User: The target is a formylmethanofuran dehydrogenase subunit E domain-containing protein from Thermodesulfobacteriota.

Target sequence: MRSDASPELFDLLARLHGHRCPMSILGARLGLAAVEALAPLPDRKRRGRYLHRTCALDGVQVTTGCTLGNGNLEVVPRGRHRLELGLEGEPLRVAAELTEEALARGRAWLEAGRDEAILRALERCDPDEILRVERIG

Starting nanobody, numbered sequentially along the chain: QVQLQESGGGLVQPGGSLRLSCAASGSISSIYAAGWYRQAPGKQREPVAISIGNAFENYAEPVKGRFTISRDNAQNKVYLQMNSLKPEDTAVYYCWLRPRGSLPYSWGQGTQVTVSS

Predicted starting complex, target first:
């Protein structure tokens, strides 16, 4: 079982990212979902590939521990809001990808004048509303 | 809060089968993720199987093809079917689940599985 030490994950993310926005939050949701799906694999370092260059990268990095700085995160821009994750040194095994509903909620946030309630909903909603998880290996 | 109780453990010969059950009680809307982990004497806890959402399942390498996780959302139960058991499967098995709309996991108390001739 993964140990989550911080009930303040999204506050930490906002501090790292410099502000709160839907895409950074959704990146964290992708990372949490992919890490969960990668268990019950052995507790080892992870590597990841993200298929878009967006604010989501900060959310992915803080949740997966795969970063540009430690060399375990690769960005391959394909216009897809998709995280592929696996153990370091092995094939990528799982993927998490945002749904069209997730993207629509991000647009609704802007249209509503950056309504904080929309951000809280993205942080707390069921994962099935905003993403899909699959095996890829 | 959701409360979990495992059952179905016991002593079994190598090659045998067991079905573990995990009953969830209390107020529960629906299960989003559920799984099993185990802890053998002198070892750290390790994941065994996970079920996420409607169709995603994943298994630890040593149990692939032998163990199957399943759920009964109407009865708030999670199962682990364990076939072709080996002495290496001897451990205390714990269930866990995460309901929809909840970040905290709920954990069971564990059930002992012993595989010995």
């Amino acid at each position: 079982m993964r140990s989550d030490a911080s009930p303040e994950l999204f506050d930490l993310l906002a501090r790292l990212h410099g502000h709160r926005c839907p895409m950074s939050i959704l990146g964290a949701r992708l990372g949490l979902a992919a890490v969960e799906a990668l268990a019950p694999l052995p507790d080892r370092k992870r590597r990841g590939r993200y298929l878009h260059r967006t604010c989501a990268l900060d959310g992915v990095q803080v949740t997966t521990g795969c970063t540009l700085g430690n060399g375990n995160l690769e960005v391959v821009p394909r216009g897809r809001h998709r995280l592929e994750l696996g153990l370091e040194g092995e094939p990528l095994r799982v993927a998490a990808e945002l749904t069209e509903e997730a993207l629509a909620r991000g647009r609704a946030w802007l249209e509503a004048g950056r309504d904080e309630a929309i951000l809280r909903a993205l942080e707390r909603c069921d994962p099935d509303e905003i993403l899909r998880v699959e095996r890829i290996g | 809060q959701v409360q979990l109780q495992e059952s179905g453990g016991g002593l079994v010969q190598p090659g045998g089968s067991l079905r573990l059950s995990c009953a969830a009680s209390g107020s529960i809307s629906s299960i989003y993720a559920a799984g099993w982990y185990r802890q053998a004497p002198g070892k750290q806890r390790e994941p065994v199987a996970i079920s996420i959402g409607n169709a995603f399942e994943n298994y630890a390498e040593p149990v692939k093809g032998r163990f199957t996780i399943s759920r009964d959302n109407a009865q708030n139960k999670v199962y682990l079917q364990m076939n072709s058991l080996k002495p290496e499967d001897t451990a205390v098995y714990y269930c866990w689940l995460r309901p929809r709309g909840s970040l905290p996991y709920s954990w069971g108390q564990g059930t002992q599985v012993t595989v010995s001739s």

All structures and binding outcomes here are predictions, with no measurements behind them.

As a first step, does the I50H/I52W variant bind the target more tightly than the starting nanobody does?

Advisor: No, it is predicted to bind far less tightly. In the binder's CDR2, I50 rests against target E36 and P40, and I52 against target E36 and A37. With histidine and tryptophan there, the nanobody cannot be placed reliably. The rings may crowd this close fit, though neither edit can be blamed alone. The starting design remains the baseline.

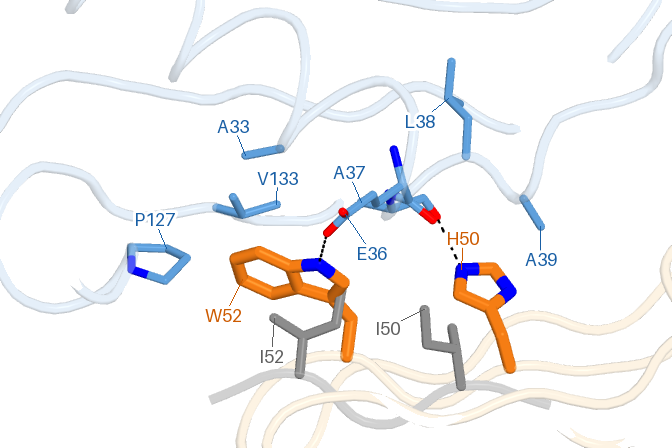
I50H/I52W near target E36, A37 and A39, with old side chains in gray, new ones in orange and target residues in blue. Throughout, dashed lines are the polar contacts of just the one model drawn; the text goes by what most predictions agree on, which may be fewer bonds.

User: Is I50Y/G53Y/W96K something I'd regret ordering, binding-wise?

Advisor: Probably; predicted binding gets much worse. Binder I50 lies against target E36 and P40, binder G53 has no stable partner, and binder W96 touches target M1. The variant adds two rings to CDR2 and trades a CDR3 ring for a charge. It has no dependable pose to show which change matters, and the baseline stays.

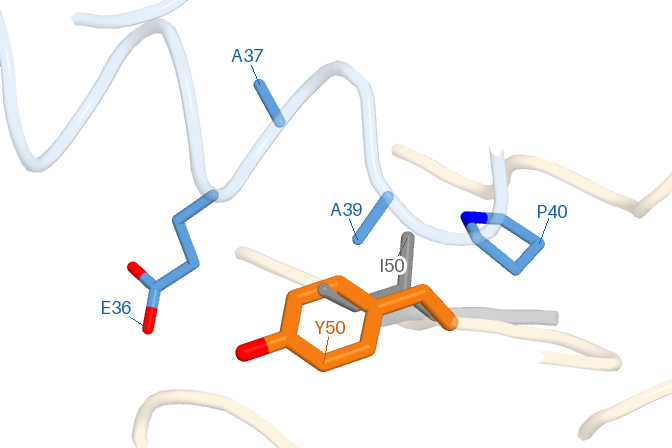
I50Y beside target E36, A37, A39 and P40.

User: Indicate whether Y32H/F56Y/N58T raises, lowers, or preserves binding.

Advisor: It lowers predicted binding sharply, so it is dropped. Binder Y32 leans on target P127 and D128, binder F56 nestles among target A37, V94 and V133 to R135, and binder N58 hydrogen-bonds to the target's A37 backbone. The variant's placement is uncertain. Threonine may be too short for that bond, or the added hydroxyl at 56 may fit poorly.

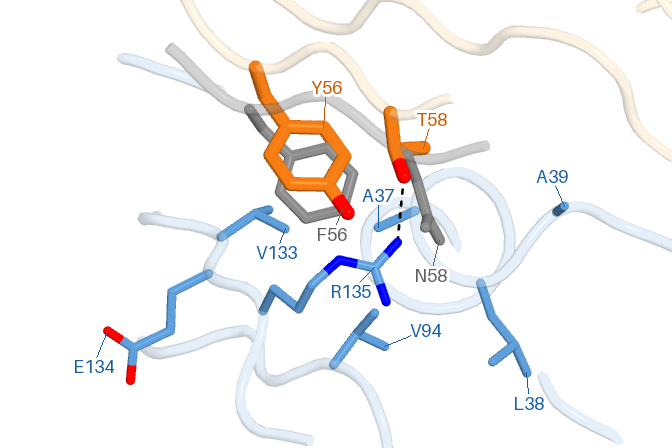
F56Y/N58T near target A37, V94, V133 and R135.

User: Is it true that F56M/N58Y would leave binding unaffected?

Advisor: No, binding is expected to drop steeply. A flexible chain replaces the binder's ring beside target A37 and V133, and a bulky ring replaces the amide that bonds to the A37 backbone. No trustworthy pose emerges. Either loss could plausibly loosen CDR2, and neither edit is kept.

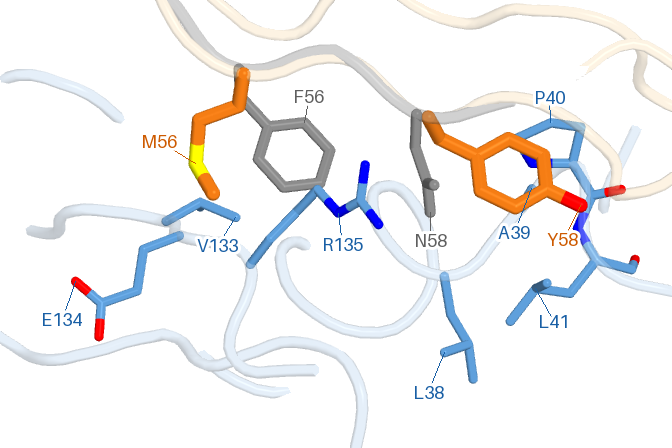
F56M/N58Y, laid onto the baseline pose, near target P40, V133 and R135.

User: Does the Y32S variant bind more tightly than the baseline does?

Advisor: Yes, it is predicted to bind more tightly. The CDR1 tyrosine covers target P127 and D128, whereas serine keeps the P127 contact and hydrogen-bonds to target D126. The nanobody shifts: its I52 reaches target P127, and its N54 gains a backbone hydrogen bond with target D128. These gains seem to outweigh lost packing on target P40 and V94 and an unfavorable approach of binder R98 to target R29, both positive. Y32S enters the baseline.

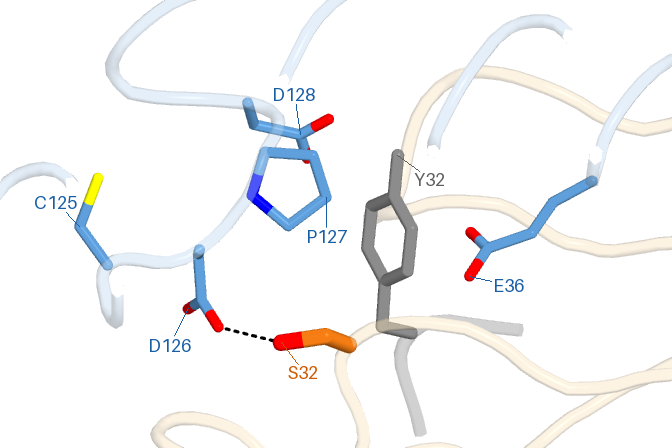
Y32S beside target D126, P127 and D128.

User: Would I regret ordering L103F?

Advisor: Not really; predicted binding is about the same. The CDR3 leucine touches target A5, S6 and P7, and phenylalanine exchanges P7 for target F10, while binder R100 loses target C125. This looks like an even trade of nonpolar contacts, and the baseline keeps L103.

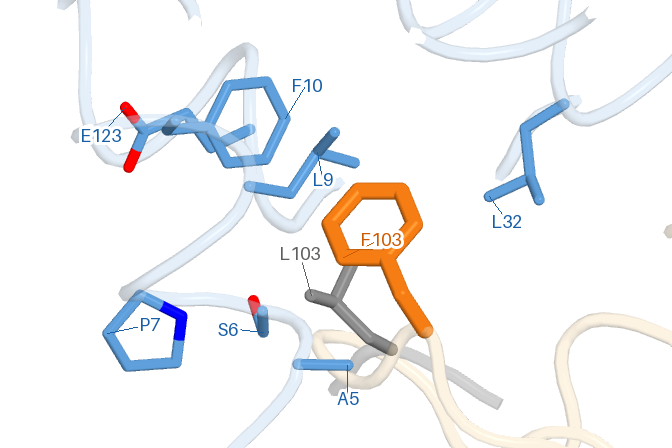
L103F near target A5, S6, P7 and F10.

User: Does Y59I/L103A raise, lower, or preserve binding?

Advisor: It raises predicted binding. Binder Y59 has no consistent contact, and isoleucine only grazes target R135. Alanine at 103 meets target D4 in place of A5 to P7. Binder R98 also no longer sits close to target R29, so relief of charge repulsion may contribute. This step does not separate the edits, and both join the baseline.

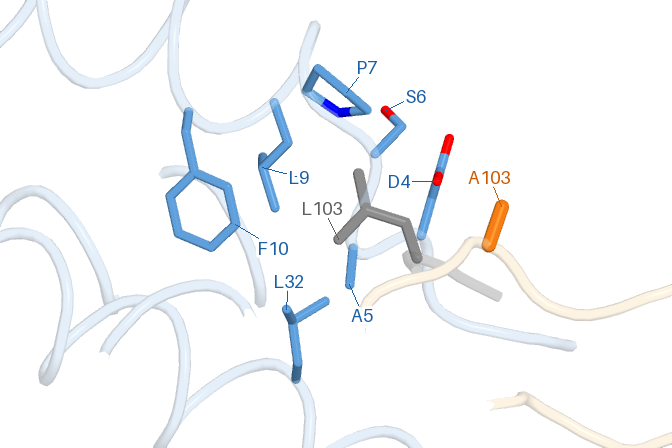
L103A near target D4, A5, S6 and P7.

User: Is it true that Y105F would leave binding unaffected?

Advisor: Yes, predicted binding is essentially unaffected. Neither ring at this CDR3 position holds a contact in the current pose, so the hydroxyl apparently has little to do. A salt bridge appears between binder E61 and target R135 without evident benefit. The baseline keeps Y105.

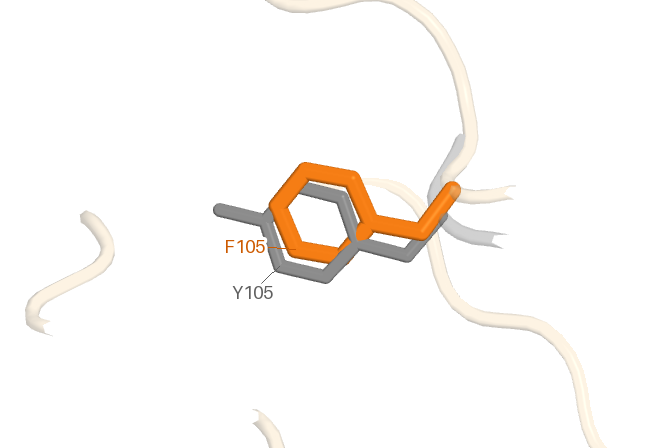
Y105F, with no target residue near enough to be drawn.

User: Does S32L/G53R bind more tightly than the baseline?

Advisor: No, far less tightly in the prediction, so it is set aside. Leucine gives up serine's contact with target P127 and only brushes target E36. Arginine forms a salt bridge with target D126, where glycine merely skims D126 to D128. But the nanobody moves, breaking its I52, N54 and F56 contacts with target P127, D128 and R135, respectively. The bridge and new packing on target P40 and L41 apparently cannot compensate.

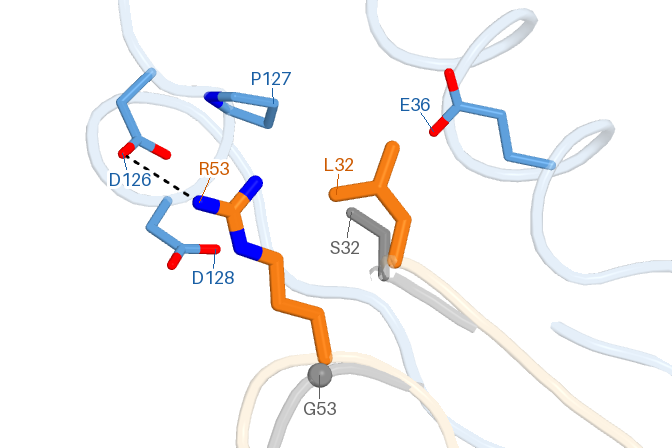
S32L/G53R near target E36 and D126 to D128, with the old binder laid onto the new pose.

User: Is F56W/N58V/G101Q an order I'd regret?

Advisor: Probably; modelled binding gets much worse. Of binder F56's target partners, A37, V133, E134 and R135, tryptophan retains only V133. Valine at 58 still touches target R135, but its side chain cannot hydrogen-bond to the A37 backbone. Glutamine at 101, like glycine, makes only glancing contacts. The pose shifts and gains packing on target E36, A37 and L41, seemingly too little to replace the CDR2 grip. The baseline stands.

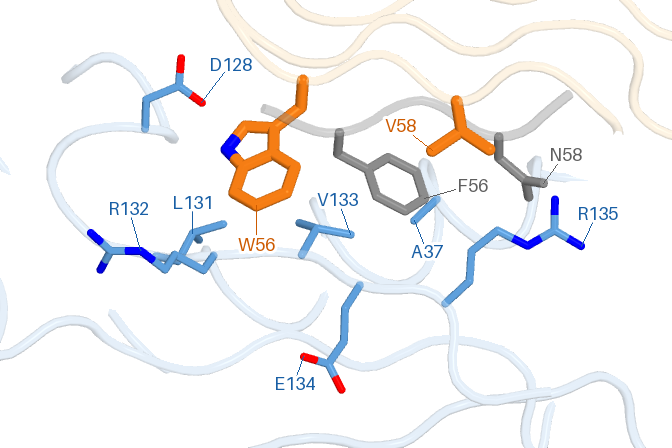
F56W/N58V beside target A37, V133, E134 and R135.

User: Indicate whether G53R alone raises, lowers, or preserves binding.

Advisor: It lowers predicted binding greatly and is discarded. Binder G53 lies at the edge of target D126, P127 and D128, an acidic patch that might seem to invite arginine. Yet the variant finds no reliable pose. Arginine thus does harm even without S32L, perhaps because its long side chain cannot fit without displacing its neighbors.

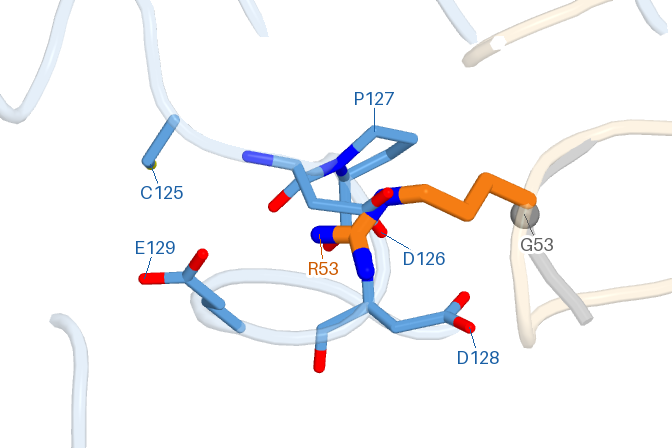
G53R, laid onto the baseline pose, near target D126, P127 and D128.

User: Would Y105E leave binding unaffected?

Advisor: No, computed binding drops. The binder's tyrosine has no lasting contact, while glutamate comes just within reach of target S3 and D4. A negative charge near that aspartate may be unfavorable, despite new packing of binder R98 on target E36 and binder S102 on target P7. Y105 stays.

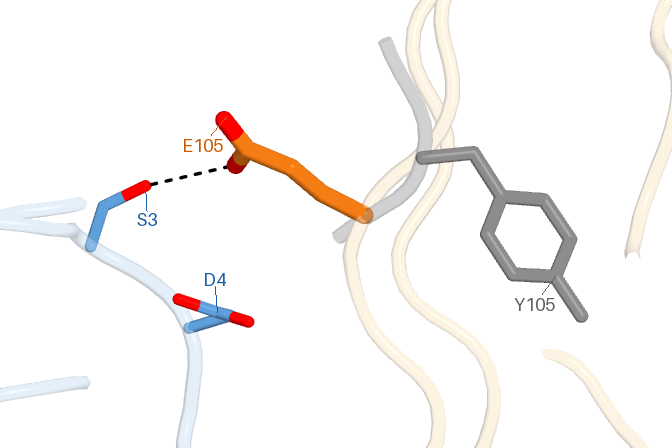
Y105E near target S3 and D4.

User: Does the A103L/Y105V/S106F variant bind more tightly than the baseline does?

Advisor: No, it is expected to bind less tightly. Leucine at 103 lies against target E8 and L9, where alanine meets target D4, and binder V105 and F106 hardly reach target S3. Meanwhile, binder N58 loses its hydrogen bond to the target's A37 backbone. The CDR3 changes may therefore carry a cost in CDR2, and none is kept.

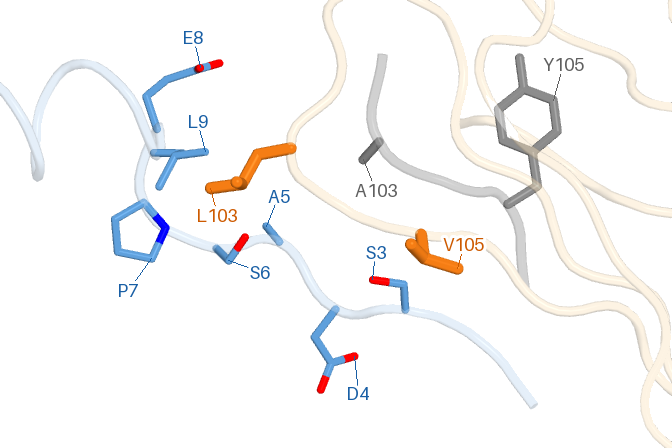
A103L/Y105V near target S3, D4, E8 and L9.

User: Binding-wise, would I regret G101L/A103V?

Advisor: Probably; predicted binding gets worse. Binder G101 only skirts target R124, whereas leucine settles against target F10, R29, L32 and E123, and binder Y105 reaches target E36. However, valine at 103 loses the contact with target D4, and binder R100 approaches the similarly charged target R124. Those costs may exceed the value of the extra packing. The baseline is unchanged.

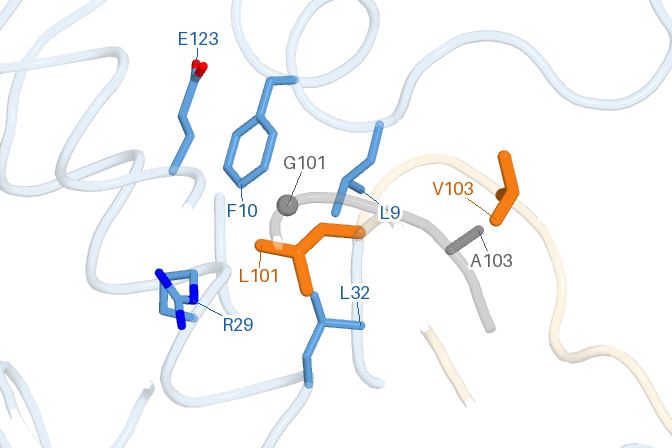
G101L/A103V near target F10, R29, L32 and E123, with the old binder laid onto the new pose.

User: Does S32Y/I50V/G53Y raise, lower, or preserve binding?

Advisor: It raises predicted binding by a large margin. The restored binder Y32 keeps contact with target P127 and hydrogen-bonds to target D128, against which the new Y53 ring also rests. The smaller valine at 50 touches target A37 as well as A39. The nanobody resettles, bringing its A33, Y37 and Q44 against target E36, L41 and R44, respectively, while its I52 and N54 release target P127 and D128.

All three edits enter the baseline, with no single one credited. Since serine beats tyrosine at 32 earlier, and G53Y also appears in a much poorer variant, their value probably depends on their neighbors.

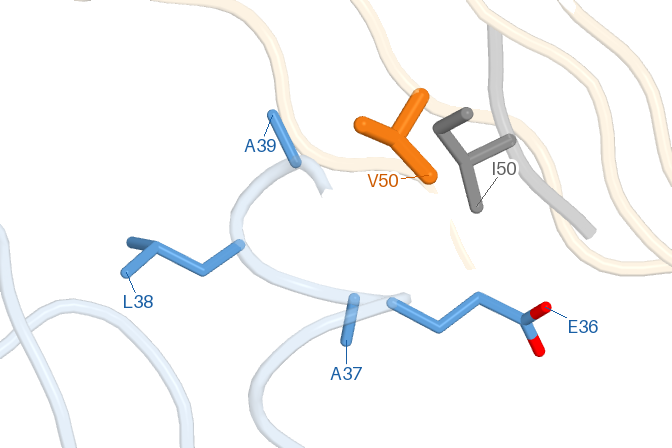
I50V beside target E36, A37, L38 and A39.

User: Is it true that R98D would leave binding unaffected?

Advisor: No, binding is predicted to fall sharply. R98 in the binder's CDR3 forms a salt bridge with E36 on a target helix. Aspartate is shorter and negative, so it likely replaces attraction with repulsion, and the variant cannot be positioned with confidence. R98 stays.

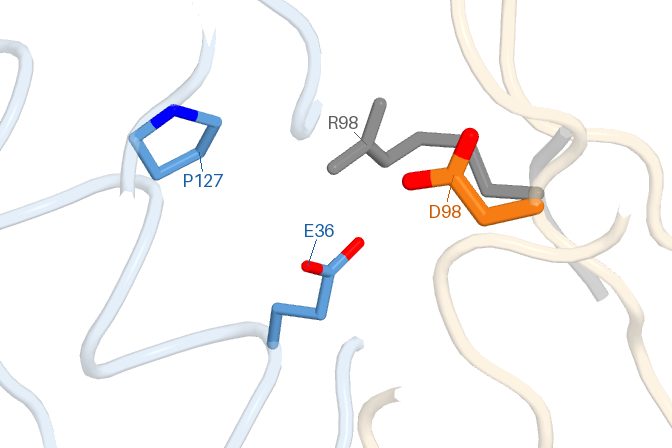
R98D, laid onto the baseline pose, near target E36 and P127.

User: Does Y53M bind more tightly than the baseline?

Advisor: No, it is modelled to bind far less tightly. Binder Y53 rests on target D128, whereas methionine finds no stable partner. Target R135 also loses its hydrogen bonds with binder N58 and I59 and its salt bridge with binder E61. The rigid ring may brace the pose that supports this network, and the baseline keeps it.

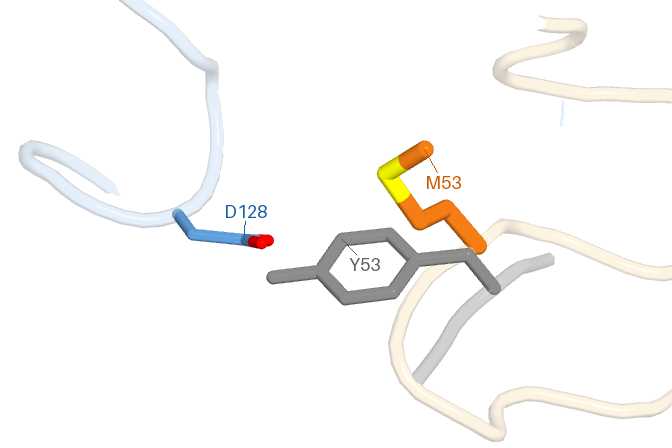
Y53M beside target D128.

User: Which design is best overall?

Advisor: It is the I50V/G53Y/Y59I/L103A variant, with position 32 back at its original tyrosine. It is predicted to bind far better than the start, and its interface is modelled with confidence.

Final sequence: QVQLQESGGGLVQPGGSLRLSCAASGSISSIYAAGWYRQAPGKQREPVAVSIYNAFENIAEPVKGRFTISRDNAQNKVYLQMNSLKPEDTAVYYCWLRPRGSAPYSWGQGTQVTVSS

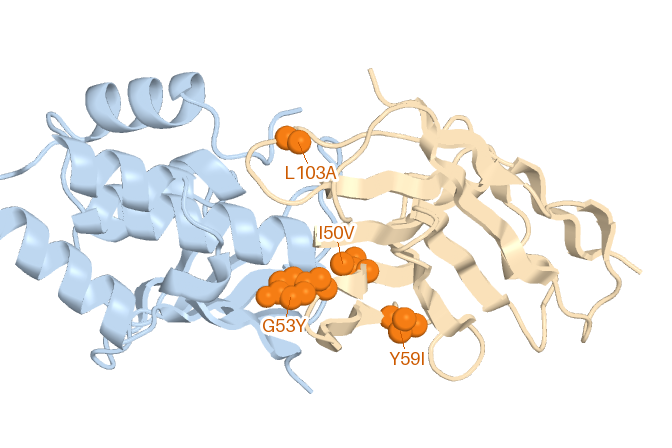
The whole final complex, with the target in pale blue, the binder in pale orange and side chains that differ from the start as orange spheres.

User: What does this target want from a binder?

Advisor: The predictions favor a CDR2 that spans the target's helix at A37 and its strand at V133 to R135. On the binder, that means compact branched side chains at 50 and 52, phenylalanine at 56, and asparagine at 58 to bond with the target's A37 backbone. Binder N58, the I59 backbone and E61 together hold target R135.

They also favor binder tyrosines at 32 and 53 against target D128, with direct support for the one at 53, and arginines at 98 and 100 paired with target E36 and D126. Alanine suits binder position 103, though it is never tried alone. In the final pose, binder Y37, R45, P47, W96 and W107 line the target loop from A39 to R44, and binder Y105 hydrogen-bonds to target E36, so its earlier tolerance of phenylalanine may no longer apply.

On the binder, the predictions disfavor aspartate at 98, glutamate at 105, and arginine or methionine at 53, along with the combinations tried that put rings at 50 or replace both F56 and N58. An added salt bridge or hydrophobic patch seems to help only if the rest of the interface accommodates it.